# Fitting a minibinder to an Oxalobacteraceae surface-adhesin protein E-like domain

How does a small helical protein cover a surface where oily and charged groups lie side by side? Nonpolar side chains benefit from escaping water, while polar groups pay for burial unless they find a partner. Our target, a surface-adhesin protein E-like domain-containing protein from Oxalobacteraceae, poses this problem with a site that mixes leucines, valines and aromatic rings with acidic and basic residues.

Target sequence: MKKLALTLTLGLACVVANAADWQSVGSSDTSELKLDQASIKESNGIREAWSMWNFKEPRKNDGDPKALATFQSYQDFTQYNCKAKTLRLSKEILFAELDGAGAKVDHSDALKGATFVKPAAGSVAEVMMNFVCNFPLDGKPAPAK

Starting binder: MSELEEVVGRFFKIFAESPGATAEELRELLEEFLEEVKDELTEEQVKKARDILRRYIEMAFGP

Structure prediction before any mutation:
Amino acid sequence: MKKLALTLTLGLACVVANAADWQSVGSSDTSELKLDQASIKESNGIREAWSMWNFKEPRKNDGDPKALATFQSYQDFTQYNCKAKTLRLSKEILFAELDGAGAKVDHSDALKGATFVKPAAGSVAEVMMNFVCNFPLDGKPAPAK
Amino acid sequence: MSELEEVVGRFFKIFAESPGATAEELRELLEEFLEEVKDELTEEQVKKARDILRRYIEMAFGP
């Protein structure tokens, strides 16, 4: 008996060119925060975006060292309620190297219980929320991810 | 739902009910909370919860 060949070719969306647009939001002597401006989308009054922390020194992954011993960047997917001025972290991925490079571990499952919280005045999260909420969306769809 | 996901979610509710807390105050609340719930988790899960929630505080307030 011959095996039935399954020729499902759904999901060819990967041929759509899409480049991240990482722009620095701020930095310190130990770290840099970037925002992927191409990832910014709005639905139902909520904006969503990817951001990234880069660190000059590798950091220990104390929470799961067997999965990834050290990391030098991590990327967060955050939802912003721009009217309420609150944010919700929903995904987080740690990377061994700068700029989301190298080995990775996805911690997003642990964040399923995350809720919207107000960032402190003058905080890094407030600065990021202001960037995301005031970013001009020109009516064209963002490039596919 | 793992016990880890539920415990992490409970701290987010505490955080949401703590308007005006500083990063240092939230780190103190986190350690008190973890001490209260450590019997619900393995030692490995406590380490992971601490790591995730401290990184959340870092993301929100800066390193």
């Amino acid at each position: 008996m011959k095996k039935l060949a399954l020729t499902l070719t759904l999901g060819l969306a990967c041929v759509v060119a899409n480049a991240a647009d990482w722009q620095s939001v701020g930095s310190s002597d130990t770290s840099e925060l970037k925002l992927d401006q191409a990832s910014i989308k709005e639905s139902n009054g909520i904006r969503e975006a990817w951001s990234m922390w880069n660190f000059k020194e590798p950091r220990k992954n104390d929470g799961d060292p067997k999965a990834l011993a050290t990391f030098q960047s991590y990327q967060d997917f955050t939802q912003y309620n721009c009217k309420a001025k609150t944010l919700r972290l929903s995904k987080e991925i740690l990377f061994a190297e700068l700029d989301g490079a190298g080995a990775k571990v996805d911690h997003s499952d642990a964040l399923k219980g995350a809720t919207f919280v107000k960032p402190a005045a003058g905080s890094v999260a407030e600065v990021m929320m202001n960037f995301v909420c005031n970013f001009p969306l020109d009516g064209k769809p963002a490039p596919a991810k | 739902m793992s016990e880890l996901e539920e415990v992490v979610g409970r701290f987010f509710k505490i955080f949401a009910e703590s308007p005006g807390a500083t990063a240092e105050e939230l780190r103190e609340l986190l350690e008190e909370f973890l001490e209260e719930v450590k019997d619900e988790l393995t030692e490995e899960q406590v380490k992971k919860a601490r790591d995730i929630l401290r990184r959340y505080i870092e993301m929100a307030f800066g390193p």

The 63-residue binder meets the target mainly through helices 1 and 3. Every structure and binding verdict here comes from computation rather than experiment. Each trial makes one replacement in the best design so far and is judged against that design.

## Trial 1: D51Q

Is D51Q something you would regret ordering?

Result: Probably; predicted binding gets worse. On binder helix 3, Asp51 rests against the target's Gly63. Glutamine instead contacts target Asn61 and hydrogen-bonds to the backbone of Asp62 and Gly63, and further contacts appear elsewhere. These gains do not explain the decline. Asp51 stays.

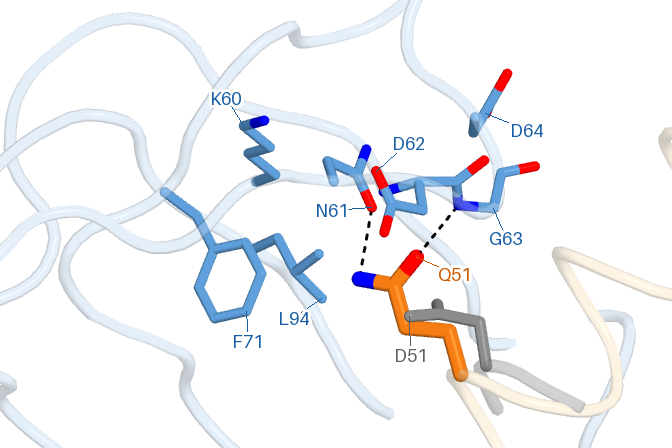
D51Q, with the old side chain in gray, the new one in orange, and target residues including Asn61, Asp62 and Gly63 in blue. Only one of the repeated predictions is pictured each time, with dashes for its possible hydrogen bonds; a bond that most other predictions lack is treated as absent in the text.

## Trial 2: R55H

Is binding gained or reduced with R55H?

Result: Reduced, in the prediction. Arg55, on binder helix 3, lies against target Tyr74, Glu92 and Leu94 and forms a salt bridge with Glu92. Histidine keeps those neighbours, adds target Phe71 and hydrogen-bonds to Glu92, but the salt bridge is gone. Its compact polar ring may be a poor substitute for arginine's long, flexible chain. Arg55 is retained.

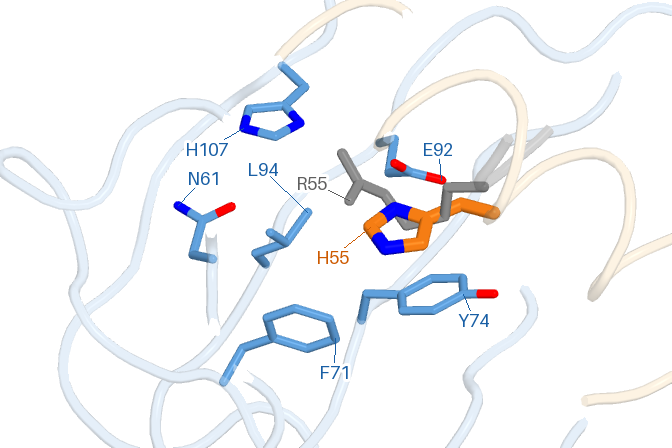
R55H beside target Phe71, Tyr74, Glu92 and Leu94.

## Trial 3: R55S

If R55S were made, would you call the result a stronger or weaker binder?

Result: Far weaker, as modelled. Serine is probably too short to reproduce binder Arg55's contacts with target Tyr74, Glu92 and Leu94. This variant cannot be placed reliably on the target, so its contacts are unknown. Arginine stays.

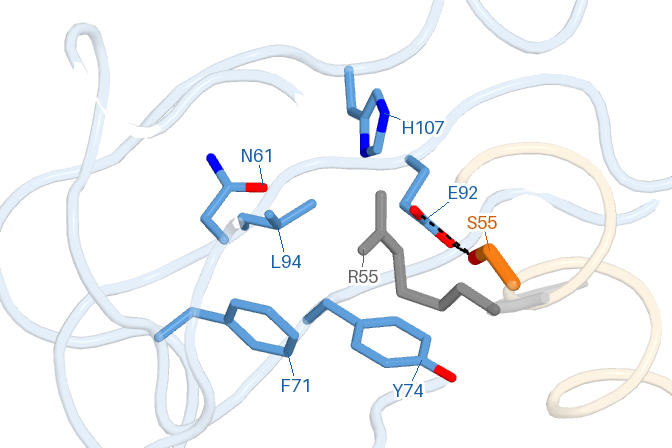
R55S with target Tyr74, Glu92 and Leu94.

## Trial 4: Y56F

Should you expect Y56F to boost binding?

Result: Yes, a large boost is predicted. Tyr56, on binder helix 3, touches target Leu89 and Val117, while phenylalanine keeps only the Leu89 contact. The replacement removes just a hydroxyl, which suggests that this polar group is costly to bury among nonpolar side chains. Y56F is carried forward.

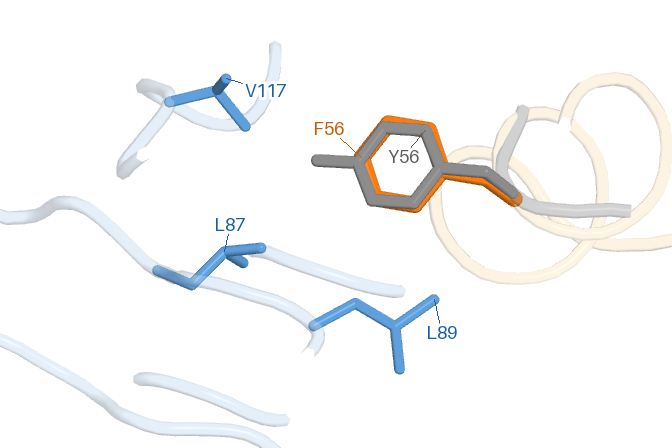
Y56F near target Leu87, Leu89 and Val117.

## Trial 5: F12Q

Is complex formation favoured or disfavoured by F12Q?

Result: Disfavoured, by prediction. Phe12, on binder helix 1, sits against target Leu111 and Ala114. Glutamine keeps Ala114, loses Leu111 and hydrogen-bonds to the backbone of target Thr115. The new bond apparently fails to repay the loss of hydrophobic surface, so Phe12 remains.

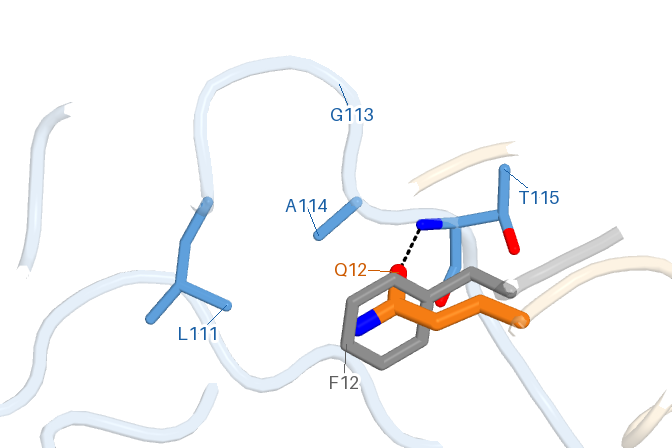
F12Q beside target Leu111, Ala114 and Thr115.

## Trial 6: F56D

Would you regret ordering F56D?

Result: Very probably; predicted binding gets far worse. The binder's Phe56 rests on target Leu89, which aspartate only grazes. The likely penalty is twofold: the ring's packing disappears, and a charge arrives in an oily patch. Phe56 stays.

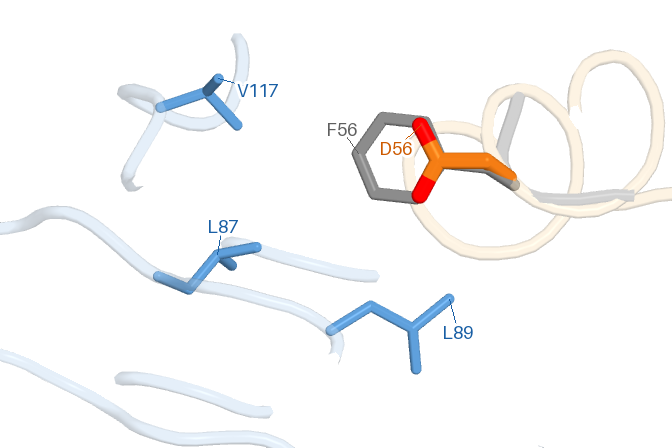
F56D near target Leu87, Leu89 and Val117.

## Trial 7: F12M

Is binding gained or reduced with F12M?

Result: Neither; predicted binding is about the same. At binder position 12, methionine keeps the contact with target Ala114 and loses Leu111, just as glutamine does. Because only glutamine brings a decline, nonpolar character seems to matter more than that particular contact. The design keeps Phe12.

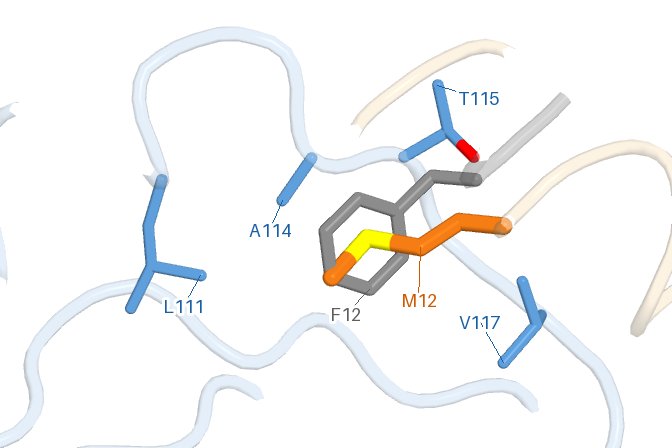
F12M alongside target Leu111 and Ala114.

## Trial 8: I52W

Would I52W make a stronger or weaker binder?

Result: A far weaker one, in the prediction. Ile52, on binder helix 3, contacts target His107. Tryptophan keeps that contact, hydrogen-bonds to the same residue's backbone and reaches target Ala110. The contacts alone do not explain the drop, though the bulky ring may strain the fit between the two surfaces. Ile52 is kept.

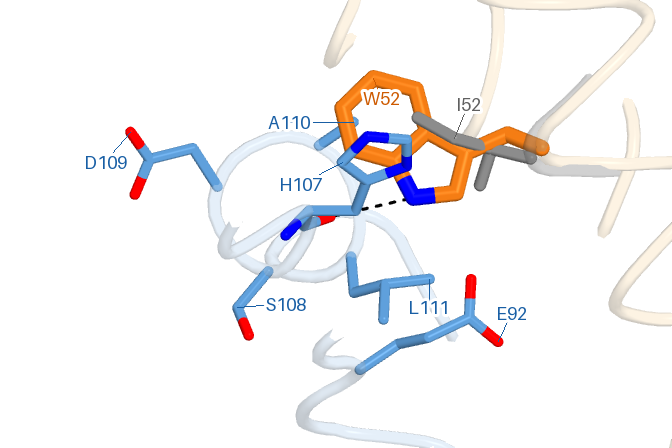
I52W beside target His107 and Ala110.

## Trial 9: E44D

Should you expect E44D to boost binding?

Result: No, expect essentially no change. Glu44, on binder helix 3, has no lasting contact with the target, and aspartate only brushes target Gly63. Some contacts near the binder's C-terminus are lost without evident cost. Exchanging acids at the rim probably alters little, and Glu44 stays.

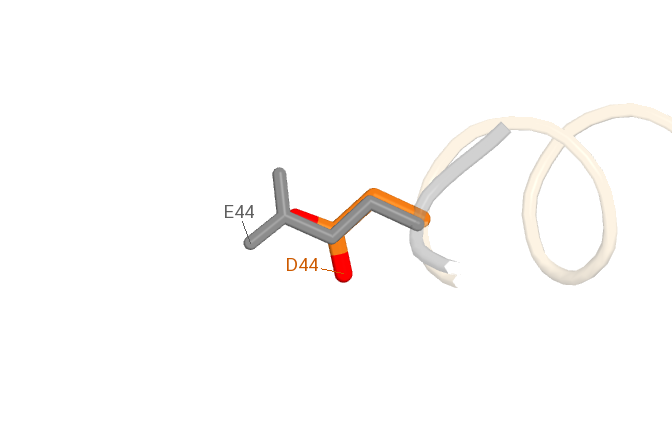
E44D, with no target residue close enough to be drawn.

## Trial 10: R55A

Is complex formation favoured or disfavoured by R55A?

Result: Strongly disfavoured, as computed. A methyl group replaces the binder side chain that reaches target Tyr74, Glu92 and Leu94, and no dependable bound arrangement emerges. Taken with serine, this suggests that position 55 needs a substantial side chain, although both replacements remove size and charge together. Arg55 remains.

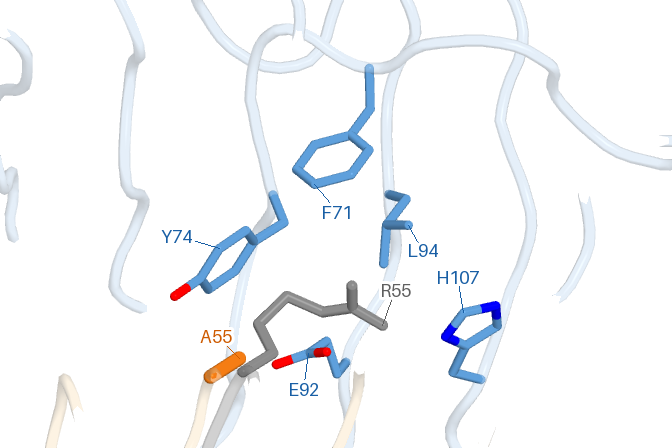
R55A with target Tyr74, Glu92 and Leu94.

## Trial 11: E5A

Is E5A an order you would regret?

Result: No, it improves predicted binding. Glu5, on binder helix 1, lies against target Lys112, whereas alanine settles against target Ala110. Among other shifts, binder Met1 now meets Lys112 and binder Phe56 reaches target Val117, while binder Glu58 loses its hydrogen bond to target Tyr74. Removing an acid near target Asp109 may ease repulsion or the cost of shedding water. E5A is carried forward alongside Y56F.

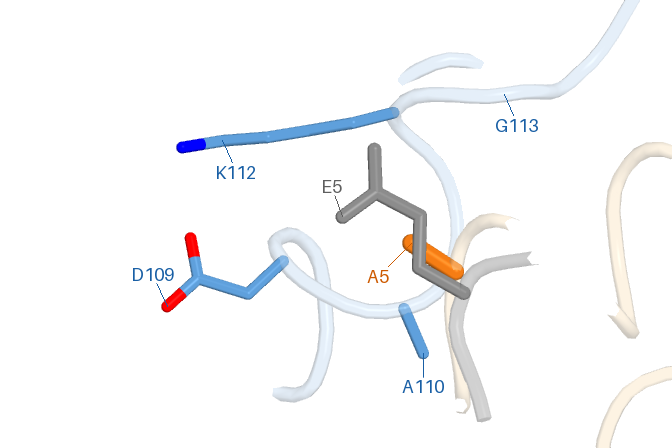
E5A near target Asp109, Ala110 and Lys112.

## Trial 12: A60F

Is binding gained or reduced with A60F?

Result: Predicted binding is reduced. At the end of binder helix 3, the backbone of Ala60 hydrogen-bonds to target Ala120 and Ser123. Phenylalanine instead contacts target Pro119 and Ala125, with a backbone bond to Val124. Meanwhile, binder Phe56 loses target Leu87 and Val117, so the added ring may gain its contacts at a neighbour's expense. Ala60 stays.

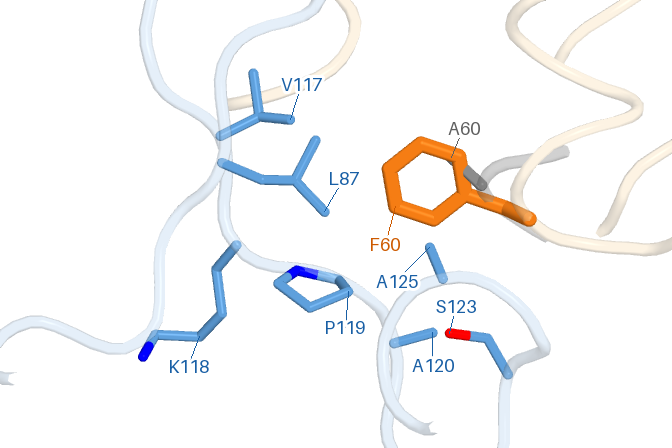
A60F among target Pro119, Ala120, Ser123 and Ala125.

## Trial 13: F15L

With F15L, would you call the binder stronger or weaker?

Result: Stronger, as modelled. On binder helix 1, both phenylalanine and leucine touch target Val117. Binder Phe61 also shifts from target Ala120 to Val117, and binder Arg55 loses target Leu94. The smaller leucine may leave room for a better fit around Val117. F15L joins the best design so far.

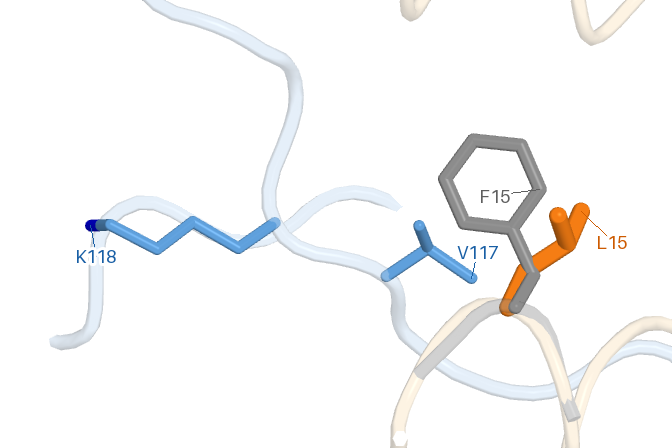
F15L beside target Val117 and Lys118.

## Trial 14: Q45E

Should you expect a boost from Q45E?

Result: No, expect about the same binding. Neither glutamine nor glutamate at this position on binder helix 3 makes sustained contact with the target, so the new charge probably has little to act on. Gln45 is retained.

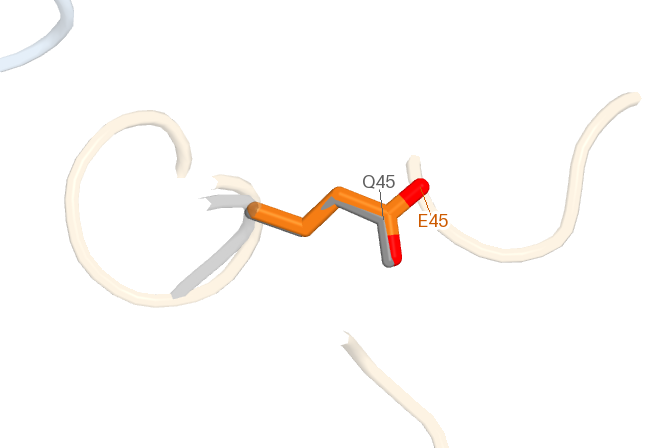
Q45E, with no target residue near enough to show.

## Trial 15: M59Q

Is complex formation favoured or disfavoured by M59Q?

Result: Neither; it is predicted to be largely unaffected. Met59, on binder helix 3, rests against target Ala125, while glutamine contacts and hydrogen-bonds to target Trp53. Both make backbone-to-backbone hydrogen bonds with target Val124 and Ala125, which may matter more here than the side chain. Met59 stays.

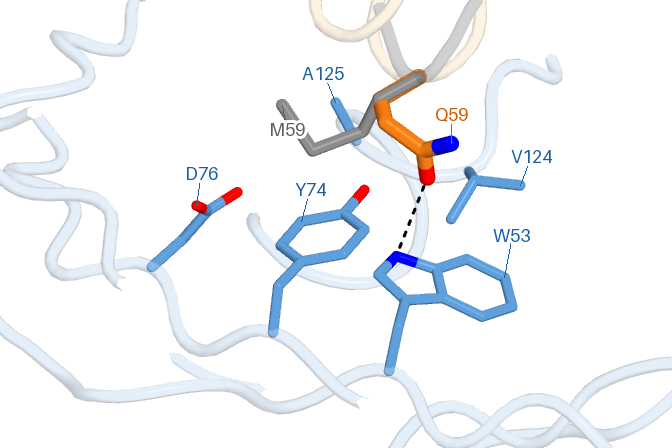
M59Q near target Trp53, Val124 and Ala125.

## Trial 16: R55L

Would you regret ordering R55L?

Result: Not really; predicted binding is about unchanged. Leucine gives up binder Arg55's salt bridge to target Glu92 but still lies against target Tyr74. Considering histidine, serine and alanine too, a sizeable aliphatic surface seems more important than positive charge. New hydrogen bonds from binder Asp51 to the backbone of target Asp62 and Gly63 may also compensate, and the surrounding design has changed since those trials. Arg55 is kept.

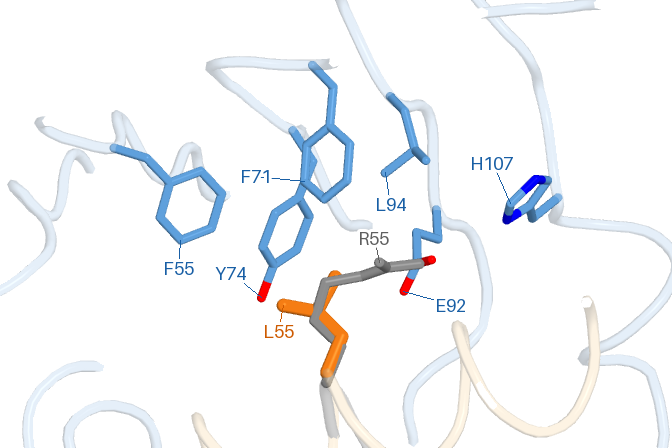
R55L beside target Tyr74, Glu92 and Leu94.

## Trial 17: F56W

Is binding gained or reduced with F56W?

Result: Reduced, as computed. Binder Phe56 now contacts target Leu87, Leu89 and Val117. Tryptophan keeps the leucines but loses the valine. Its larger ring and polar NH probably suit this patch less well, in keeping with the poorer showing of tyrosine and aspartate. Phe56 remains.

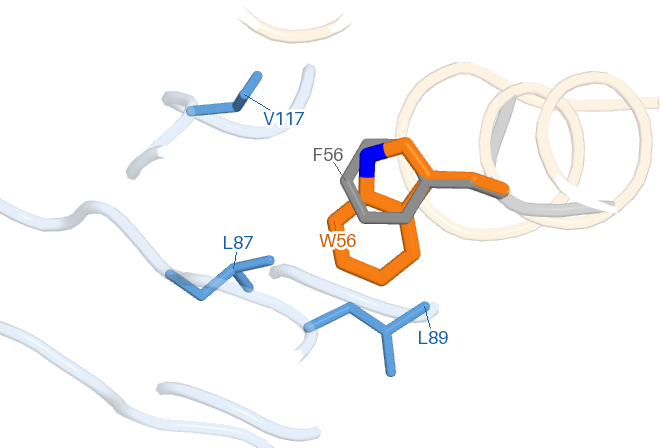
F56W near target Leu87, Leu89 and Val117.

## Trial 18: K47R

If K47R were made, would the binder be stronger or weaker?

Result: Neither; the prediction is comparable to before. On binder helix 3, lysine and arginine both merely skim target Asp62 and Gly63. The charge is preserved and no firm contact forms, which probably explains the tie. Lys47 stays.

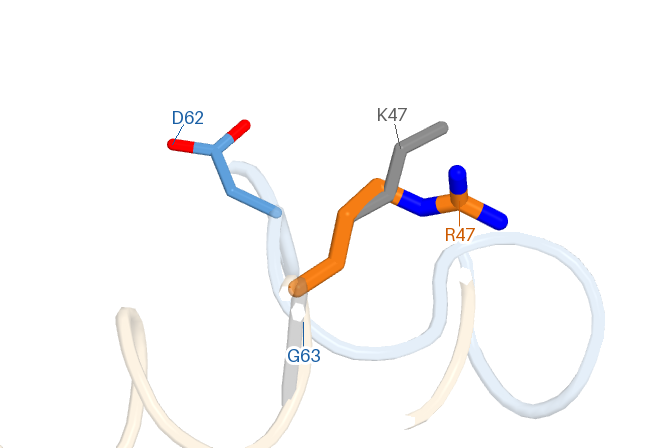
K47R alongside target Asp62 and Gly63.

## Trial 19: A5W

Should you expect A5W to boost binding?

Result: No, expect little change. On binder helix 1, tryptophan keeps alanine's contact with target Ala110 and adds Lys112, but binder Met1 loses target Lys112 and Gly113. That exchange may cancel out. Since small and large residues fare alike, the benefit of E5A plausibly comes from removing glutamate. Ala5 is retained.

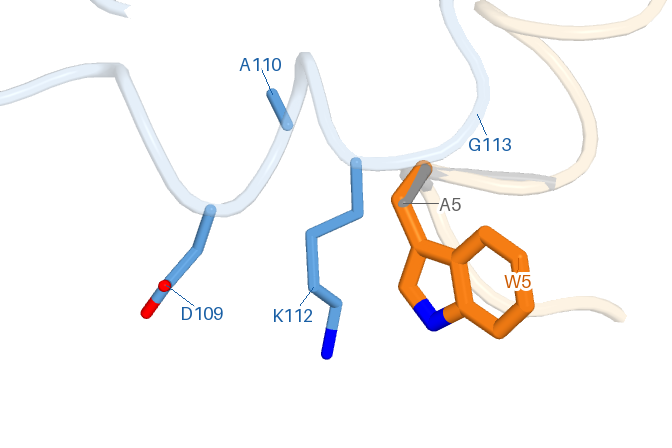
A5W near target Ala110, Lys112 and Gly113.

## The best design overall

The best design carries E5A, F15L and Y56F, and is predicted to bind far better than the start, with a confidently modelled interface.

Final sequence: MSELAEVVGRFFKILAESPGATAEELRELLEEFLEEVKDELTEEQVKKARDILRRFIEMAFGP

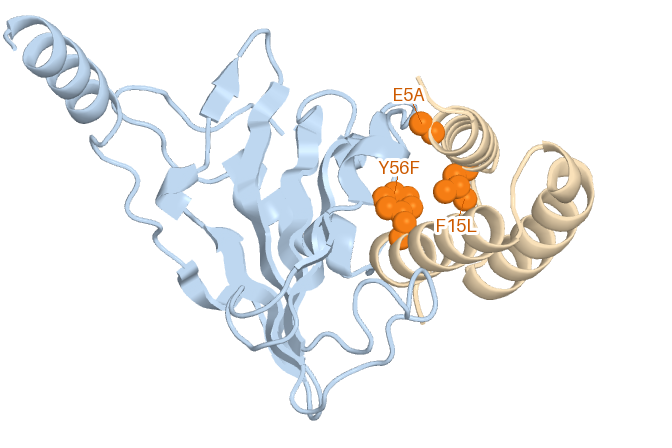
The whole final complex, with the target in pale blue, the binder in pale orange and the side chains that differ from the start as orange spheres.

## What this target wants from a binder

The predictions favour an interface built around binder positions 55 and 56. Phenylalanine is the best residue tried at 56, facing target Leu87, Leu89 and Val117. Position 55 appears to need a substantial aliphatic stretch against target Tyr74, which either arginine or leucine supplies. Nearby, the backbone of binder residues 59 and 60 bonds to target Ala120, Ser123, Val124 and Ala125, with methionine or glutamine accepted at 59 and alanine preferred at 60.

On binder helix 1, the predictions favour phenylalanine or methionine at 12, leucine at 15 against target Val117, and an uncharged residue such as alanine or tryptophan at 5. Modest replacements at the binder's peripheral positions 44, 45 and 47 make little difference.

To preserve predicted binding, avoid small residues or histidine at binder position 55, a hydroxyl, an acid or a larger ring at 56, bulky aromatics at 52 and 60, glutamate at 5, and glutamine at 12 or 51. Extra hydrogen bonds do not guarantee a better prediction, and matching each side chain's size and polarity to its surroundings appears to be the more reliable guide.